Interviewer: The target is an antibiotic biosynthesis monooxygenase from Streptomyces: MGDMSNRPNAAERATPTALPEPPYYAAIFTSLRTDAASDTGPDDPDGYARTAERLSRLVRDIPGFLGEDFAHTPGGLAVSIAYFSDLAGIERWREHPDHLAAKRRGRARWYERYAIHIARVEQHHEFSRPV

The starting binder is a nanobody, numbered sequentially along its chain: QVQLVESGGGLVQPGGSLRLSCVDSRSISSDYNKNWYRQAPGKERELVAALFNDGYTAYADSVKGRFTISRDNAKNTVYLQMRDLKPEDTAVYYCNLRLLFSDDDGPWGQGTQVTVSS

Predicted complex (target, then binder):
């Protein structure tokens, strides 16, 4: 089943996050999920979806957070990008007790592999199709 | 040379309060995050409270609203105020100072035992 078959609600509409003028920082999390992380049945039996939703809400309260982007290819890679105004914001997120606990559970149950890259963004360009 | 000494643990009834202290023989630098961890028997050590060098604080969900981390730079001391203690809070508590952006936790002290039992 393709994800383009339904109308997205406004909160879940995939669109690039709006960001201020550089410089700022991107924490890039690229992952390949286990079957346990992919089984989100009616009750989310392994808790992956609930945990990801809670972390997404939590990160918004971290001083320095600017926004996030997420993309997932079913059966393939997932990429999550969290943008911060400075490295201190990334450290606050990296060292948050709940985030650390979720990363431990993730290494044990949800990820086959992942990589984290911290990048300083020097330039950005935006395009919006004219109406 | 790092020398961290935890104190203030003890036996307390459920619902009780304790204040843990951590004294660092070095002067406490504003560049260090101040953390409290705990380790229950048979469990991994977990971070329960963090005080960042800019004053931001973060807590594990299991202790949020009950525990408060603070510091007194004049005494080179970090505190963990624990209220409404529960049997699940029984553990050895450790403080640790982390340099900003370090992957290394550094050396650990002996910790201080907190036991919550009816």

Where do they meet?

Designer: On a mostly helical patch of the target, rich in charged residues such as Glu91, Arg92, Arg94 and Glu95. The nanobody reaches it with CDR2, CDR3 and part of its framework. Every structure and outcome here is computed, and none comes from an experiment.

Interviewer: Take D54N. The binder's Asp54, in CDR2, forms a salt bridge with the target's Arg92.

Designer: Predicted affinity decreases sharply relative to the parent, meaning the best design so far, and the mutant has no reliable placement. Asparagine has nearly the same shape but no charge, so the charge is probably what counts.

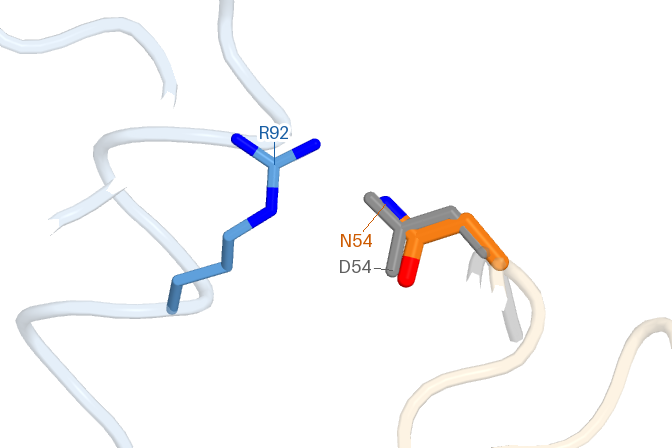
D54N overlaid on the parent's pose near target Arg92, with the old side chain gray, the new one orange and target residues blue. The close-ups each come from a single predicted structure, whose polar contacts are dashed; the text follows the consensus of the predictions, so the two can differ.

Interviewer: What about S102A? Ser102, in the binder's CDR3, only grazes the target's Arg94.

Designer: The calculation disfavors it, and the binding position becomes uncertain. So faint a contact doesn't explain that, though the hydroxyl might help shape the loop.

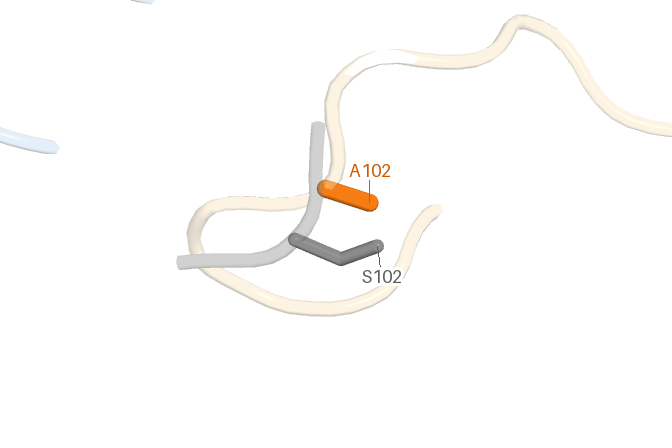
S102A, with no target residue near enough to draw.

Interviewer: And R98N? The binder's Arg98, also in CDR3, pairs with the target's Glu95 but lies near its like-charged Arg94.

Designer: That is predicted to be very harmful, leaving no trustworthy pose. Any relief from repulsion seems outweighed by losing the salt bridge.

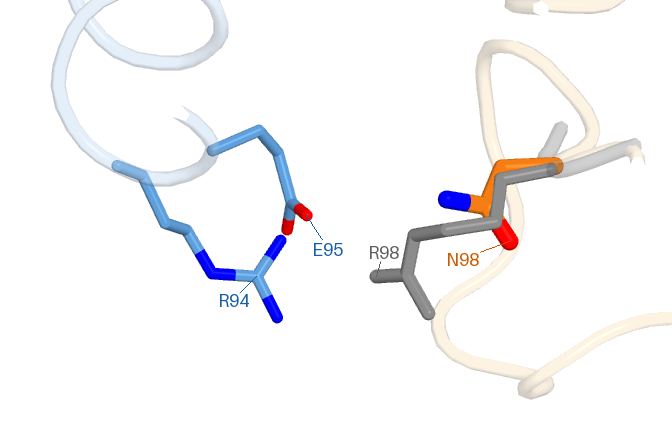
R98N overlaid on the parent's pose, with target Arg94 and Glu95.

Interviewer: F52H changes the binder's Phe52, a CDR2 residue lying against the target's Glu91, Arg92 and Glu95.

Designer: Predicted affinity decreases, and no convincing arrangement emerges. Those charged residues have nonpolar stems, which a smaller, more polar ring may cover less well.

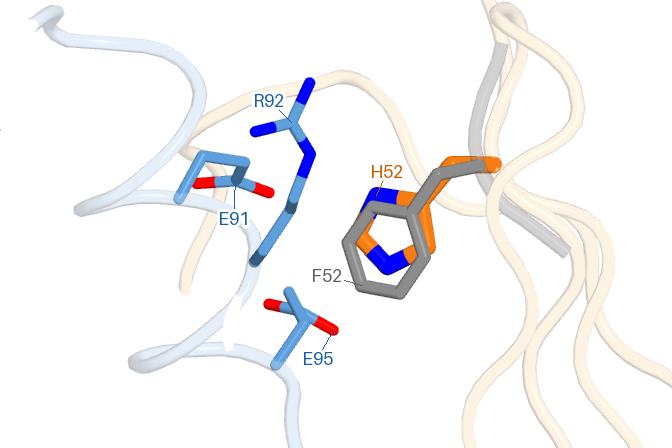
F52H beside target Glu91, Arg92 and Glu95.

Interviewer: How about Y56H? Tyr56, in the binder's CDR2, rests on the target's Pro63 and Arg92.

Designer: It is strongly disfavored by the calculation, which cannot place the mutant with confidence. Tyrosine's broad ring suits both proline and arginine, and histidine may be too short to span them.

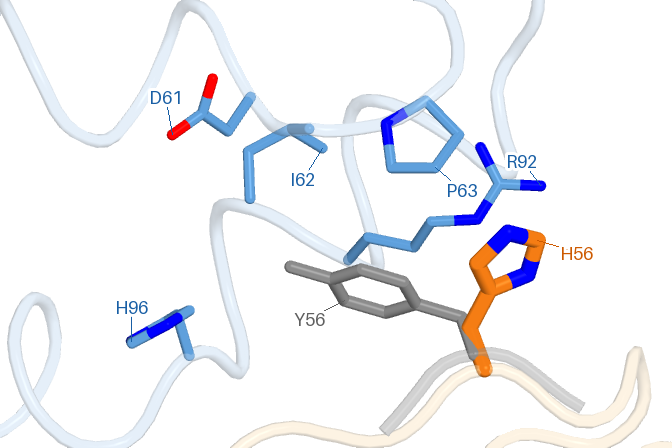
Y56H overlaid on the parent's pose, with target Asp61, Ile62, Pro63, Arg92 and His96.

Interviewer: Then N53V. The binder's Asn53, in CDR2, has no consistent contact with the target.

Designer: This edit is predicted to be helpful, and the mutant becomes the parent. Valine makes no lasting contact either, so the interface offers no explanation. It might steady the loop between Phe52 and Asp54.

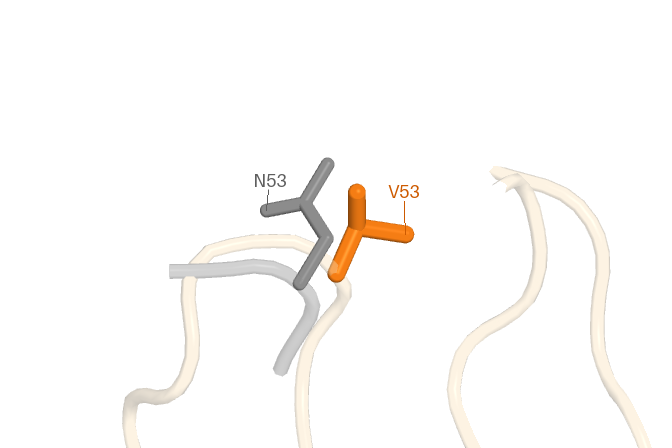
N53V, with no target residue within drawing range.

Interviewer: What of R98K? The binder's Arg98 still leans on and pairs with the target's Glu95, close to Arg94.

Designer: Predicted affinity increases, so Lys98 joins Val53 in the parent. Lysine keeps both the packing and the salt bridge with Glu95, and in this model it stays clear of Arg94. Together with R98N, this suggests that the position needs a positive charge and that a compact charged tip fits better.

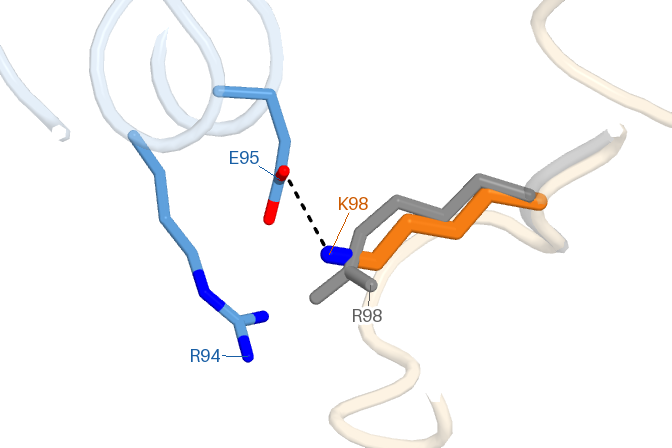
R98K with target Arg94 and Glu95.

Interviewer: Consider F52I, replacing the binder's ring that covers the target's Glu91, Arg92 and Glu95.

Designer: The calculation disfavors it heavily and finds no dependable pose. Hydrophobicity alone appears insufficient, perhaps because a branched chain cannot supply phenylalanine's flat face.

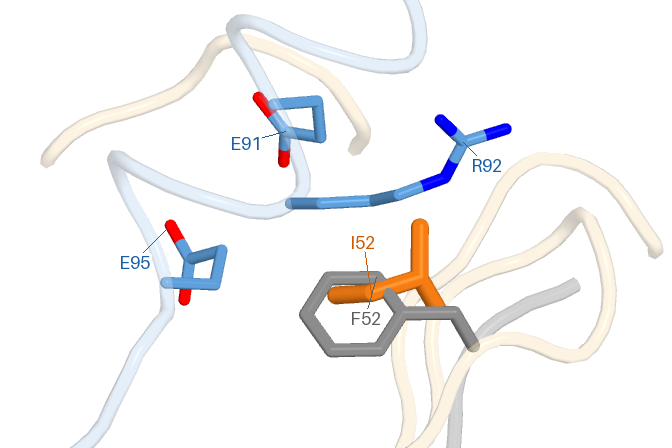
F52I beside target Glu91, Arg92 and Glu95.

Interviewer: And D54W, at the binder's aspartate that pairs with the target's Arg92?

Designer: Predicted affinity decreases steeply, and the docking is unresolved. Tryptophan can stack on arginine, but here that apparently cannot replace a negative charge, and its bulk may also interfere.

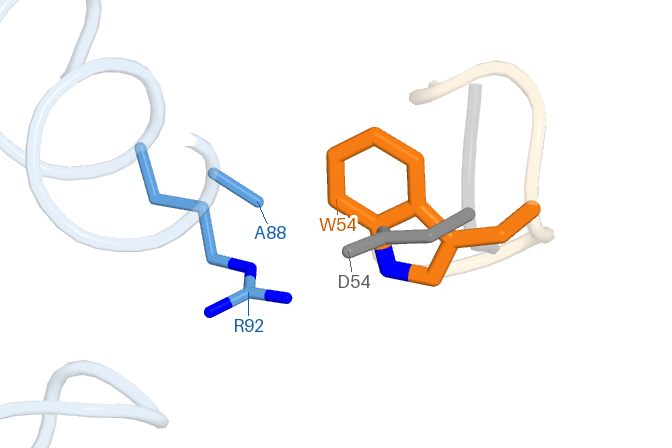
D54W overlaid on the parent's pose, with target Ala88 and Arg92.

Interviewer: A58S alters the binder's Ala58, in CDR2, which sits against the target's His96.

Designer: It is predicted to be harmful. Serine only brushes His96 and Pro97, although the binder's Leu47 gains contact with the target's Leu100. A hydroxyl probably suits this spot less than a plain methyl group.

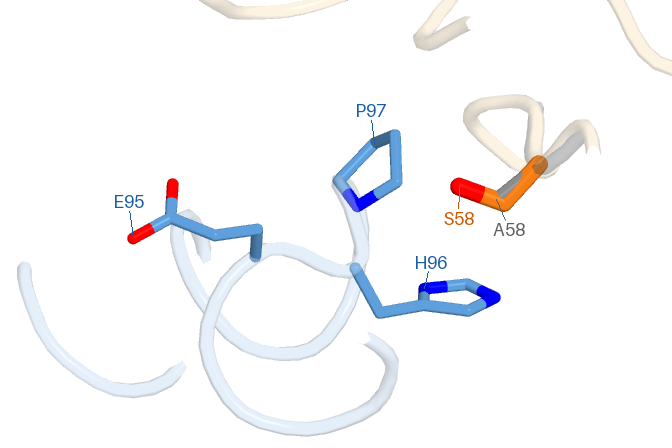
A58S with target Glu95, His96 and Pro97.

Interviewer: What happens with A58W, at that same contact with the target's His96?

Designer: The calculation strongly disfavors the mutant, and its placement is unreliable. Where a methyl group already reaches the target, there is probably no room for tryptophan.

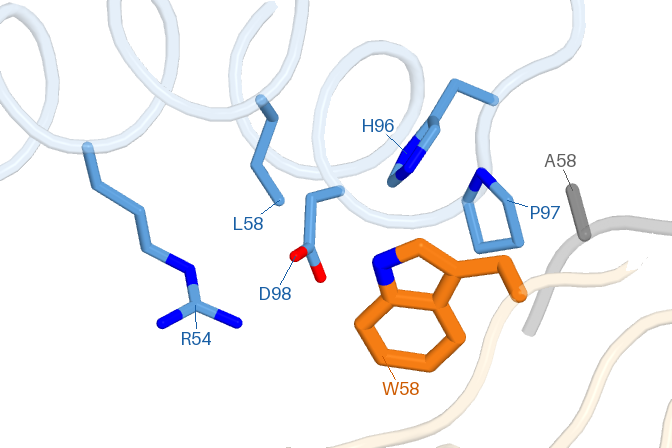
A58W with target Arg54, Leu58, His96, Pro97 and Asp98.

Interviewer: And A58D, swapping the methyl against His96 for an acidic side chain?

Designer: A large decrease in predicted affinity follows, with no credible pose. Burying a charge there is likely costly. All three replacements point to a small nonpolar site.

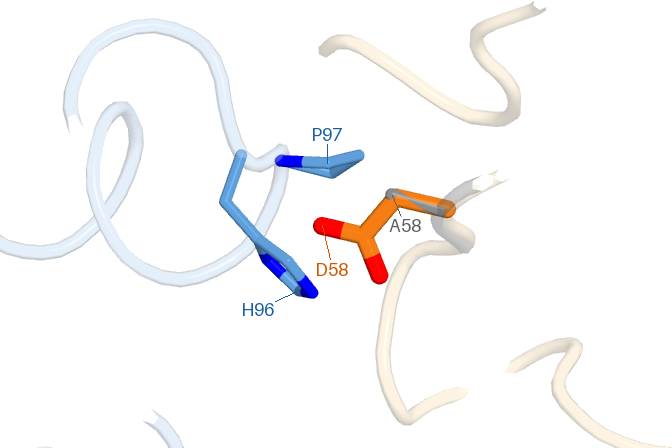
A58D overlaid on the parent's pose, with target His96 and Pro97.

Interviewer: How does D54N fare now that the parent carries Val53 and Lys98? The binder's Asp54 still pairs with the target's Arg92.

Designer: Again it is predicted to be very harmful, and the pose is in doubt. The apparent need for that charge survives the change next door.

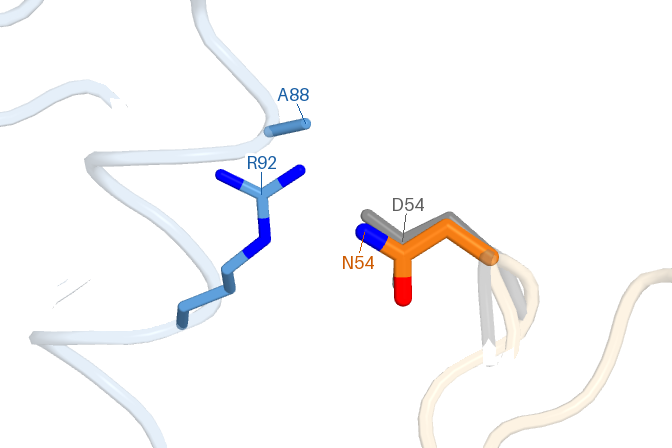
D54N overlaid on the updated parent's pose, with target Ala88 and Arg92.

Interviewer: What about L100P? The binder's Leu100, in CDR3, lies against the target's Glu91.

Designer: The calculation favors it, and Pro100 enters the parent. Proline keeps the Glu91 contact, while the binder's Phe101 now meets the target's Arg94 and the binder's Leu47 meets the target's Leu100. Proline restricts the backbone, so it may hold CDR3 in a shape that presents Phe101 well. The Leu47 contact also appears with A58S, so it is probably not enough alone.

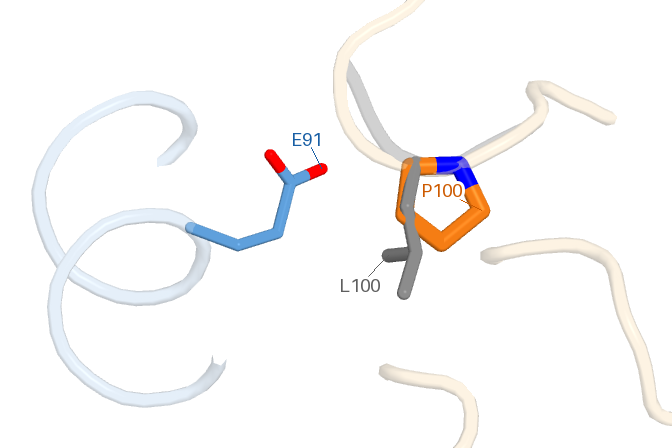
L100P beside target Glu91.

Interviewer: And F52S, at the binder's phenylalanine over the target's Glu91, Arg92 and Glu95?

Designer: Predicted affinity decreases greatly. Serine holds no steady contact, and the binder's Phe101 loses the target's Arg94, although the binder's Ser102 gains a backbone hydrogen bond to it. As with histidine and isoleucine, the likely loss is the broad nonpolar face.

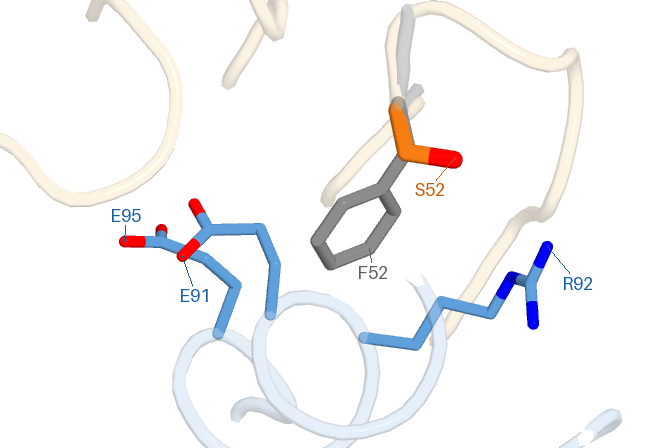
F52S beside target Glu91, Arg92 and Glu95.

Interviewer: Which design comes out best overall?

Designer: The one carrying N53V, R98K and L100P: QVQLVESGGGLVQPGGSLRLSCVDSRSISSDYNKNWYRQAPGKERELVAALFVDGYTAYADSVKGRFTISRDNAKNTVYLQMRDLKPEDTAVYYCNLKLPFSDDDGPWGQGTQVTVSS

Its predicted affinity is far above the starting binder's, though the modelled interface is only moderately certain. Lys98 lies near the target's Arg94 in this model, so that repulsion may not be gone.

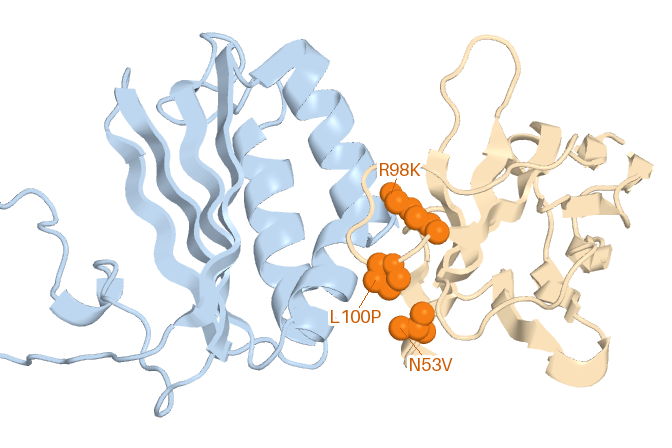
The final complex, target pale blue and binder pale orange, with side chains that differ from the start as orange spheres.

Interviewer: What does this target want from a binder?

Designer: The predictions favor matched charges around well-fitted packing. On the binder, that means aspartate at 54 for the target's Arg92, and a positive residue at 98, preferably lysine, for its Glu95. They favor phenylalanine at 52 across Glu91, Arg92 and Glu95, tyrosine at 56 against Pro63 and Arg92, and a small nonpolar alanine at 58 against His96. Valine at 53, proline at 100 and serine at 102 are preferred too, possibly for loop shape.

Other modelled contacts are untested by edits. The binder's Phe101 lies on the target's Leu87, Ile90, Glu91 and Arg94, and its Leu47 on Pro97 and Leu100. The binder's Asp103 and Glu44 pair with Arg94 and Arg104, respectively, and its Asn33 hydrogen-bonds to Glu91.

The predictions argue against neutralizing binder positions 54 or 98, shrinking the rings at 52 or 56, and putting bulk or polarity at 58.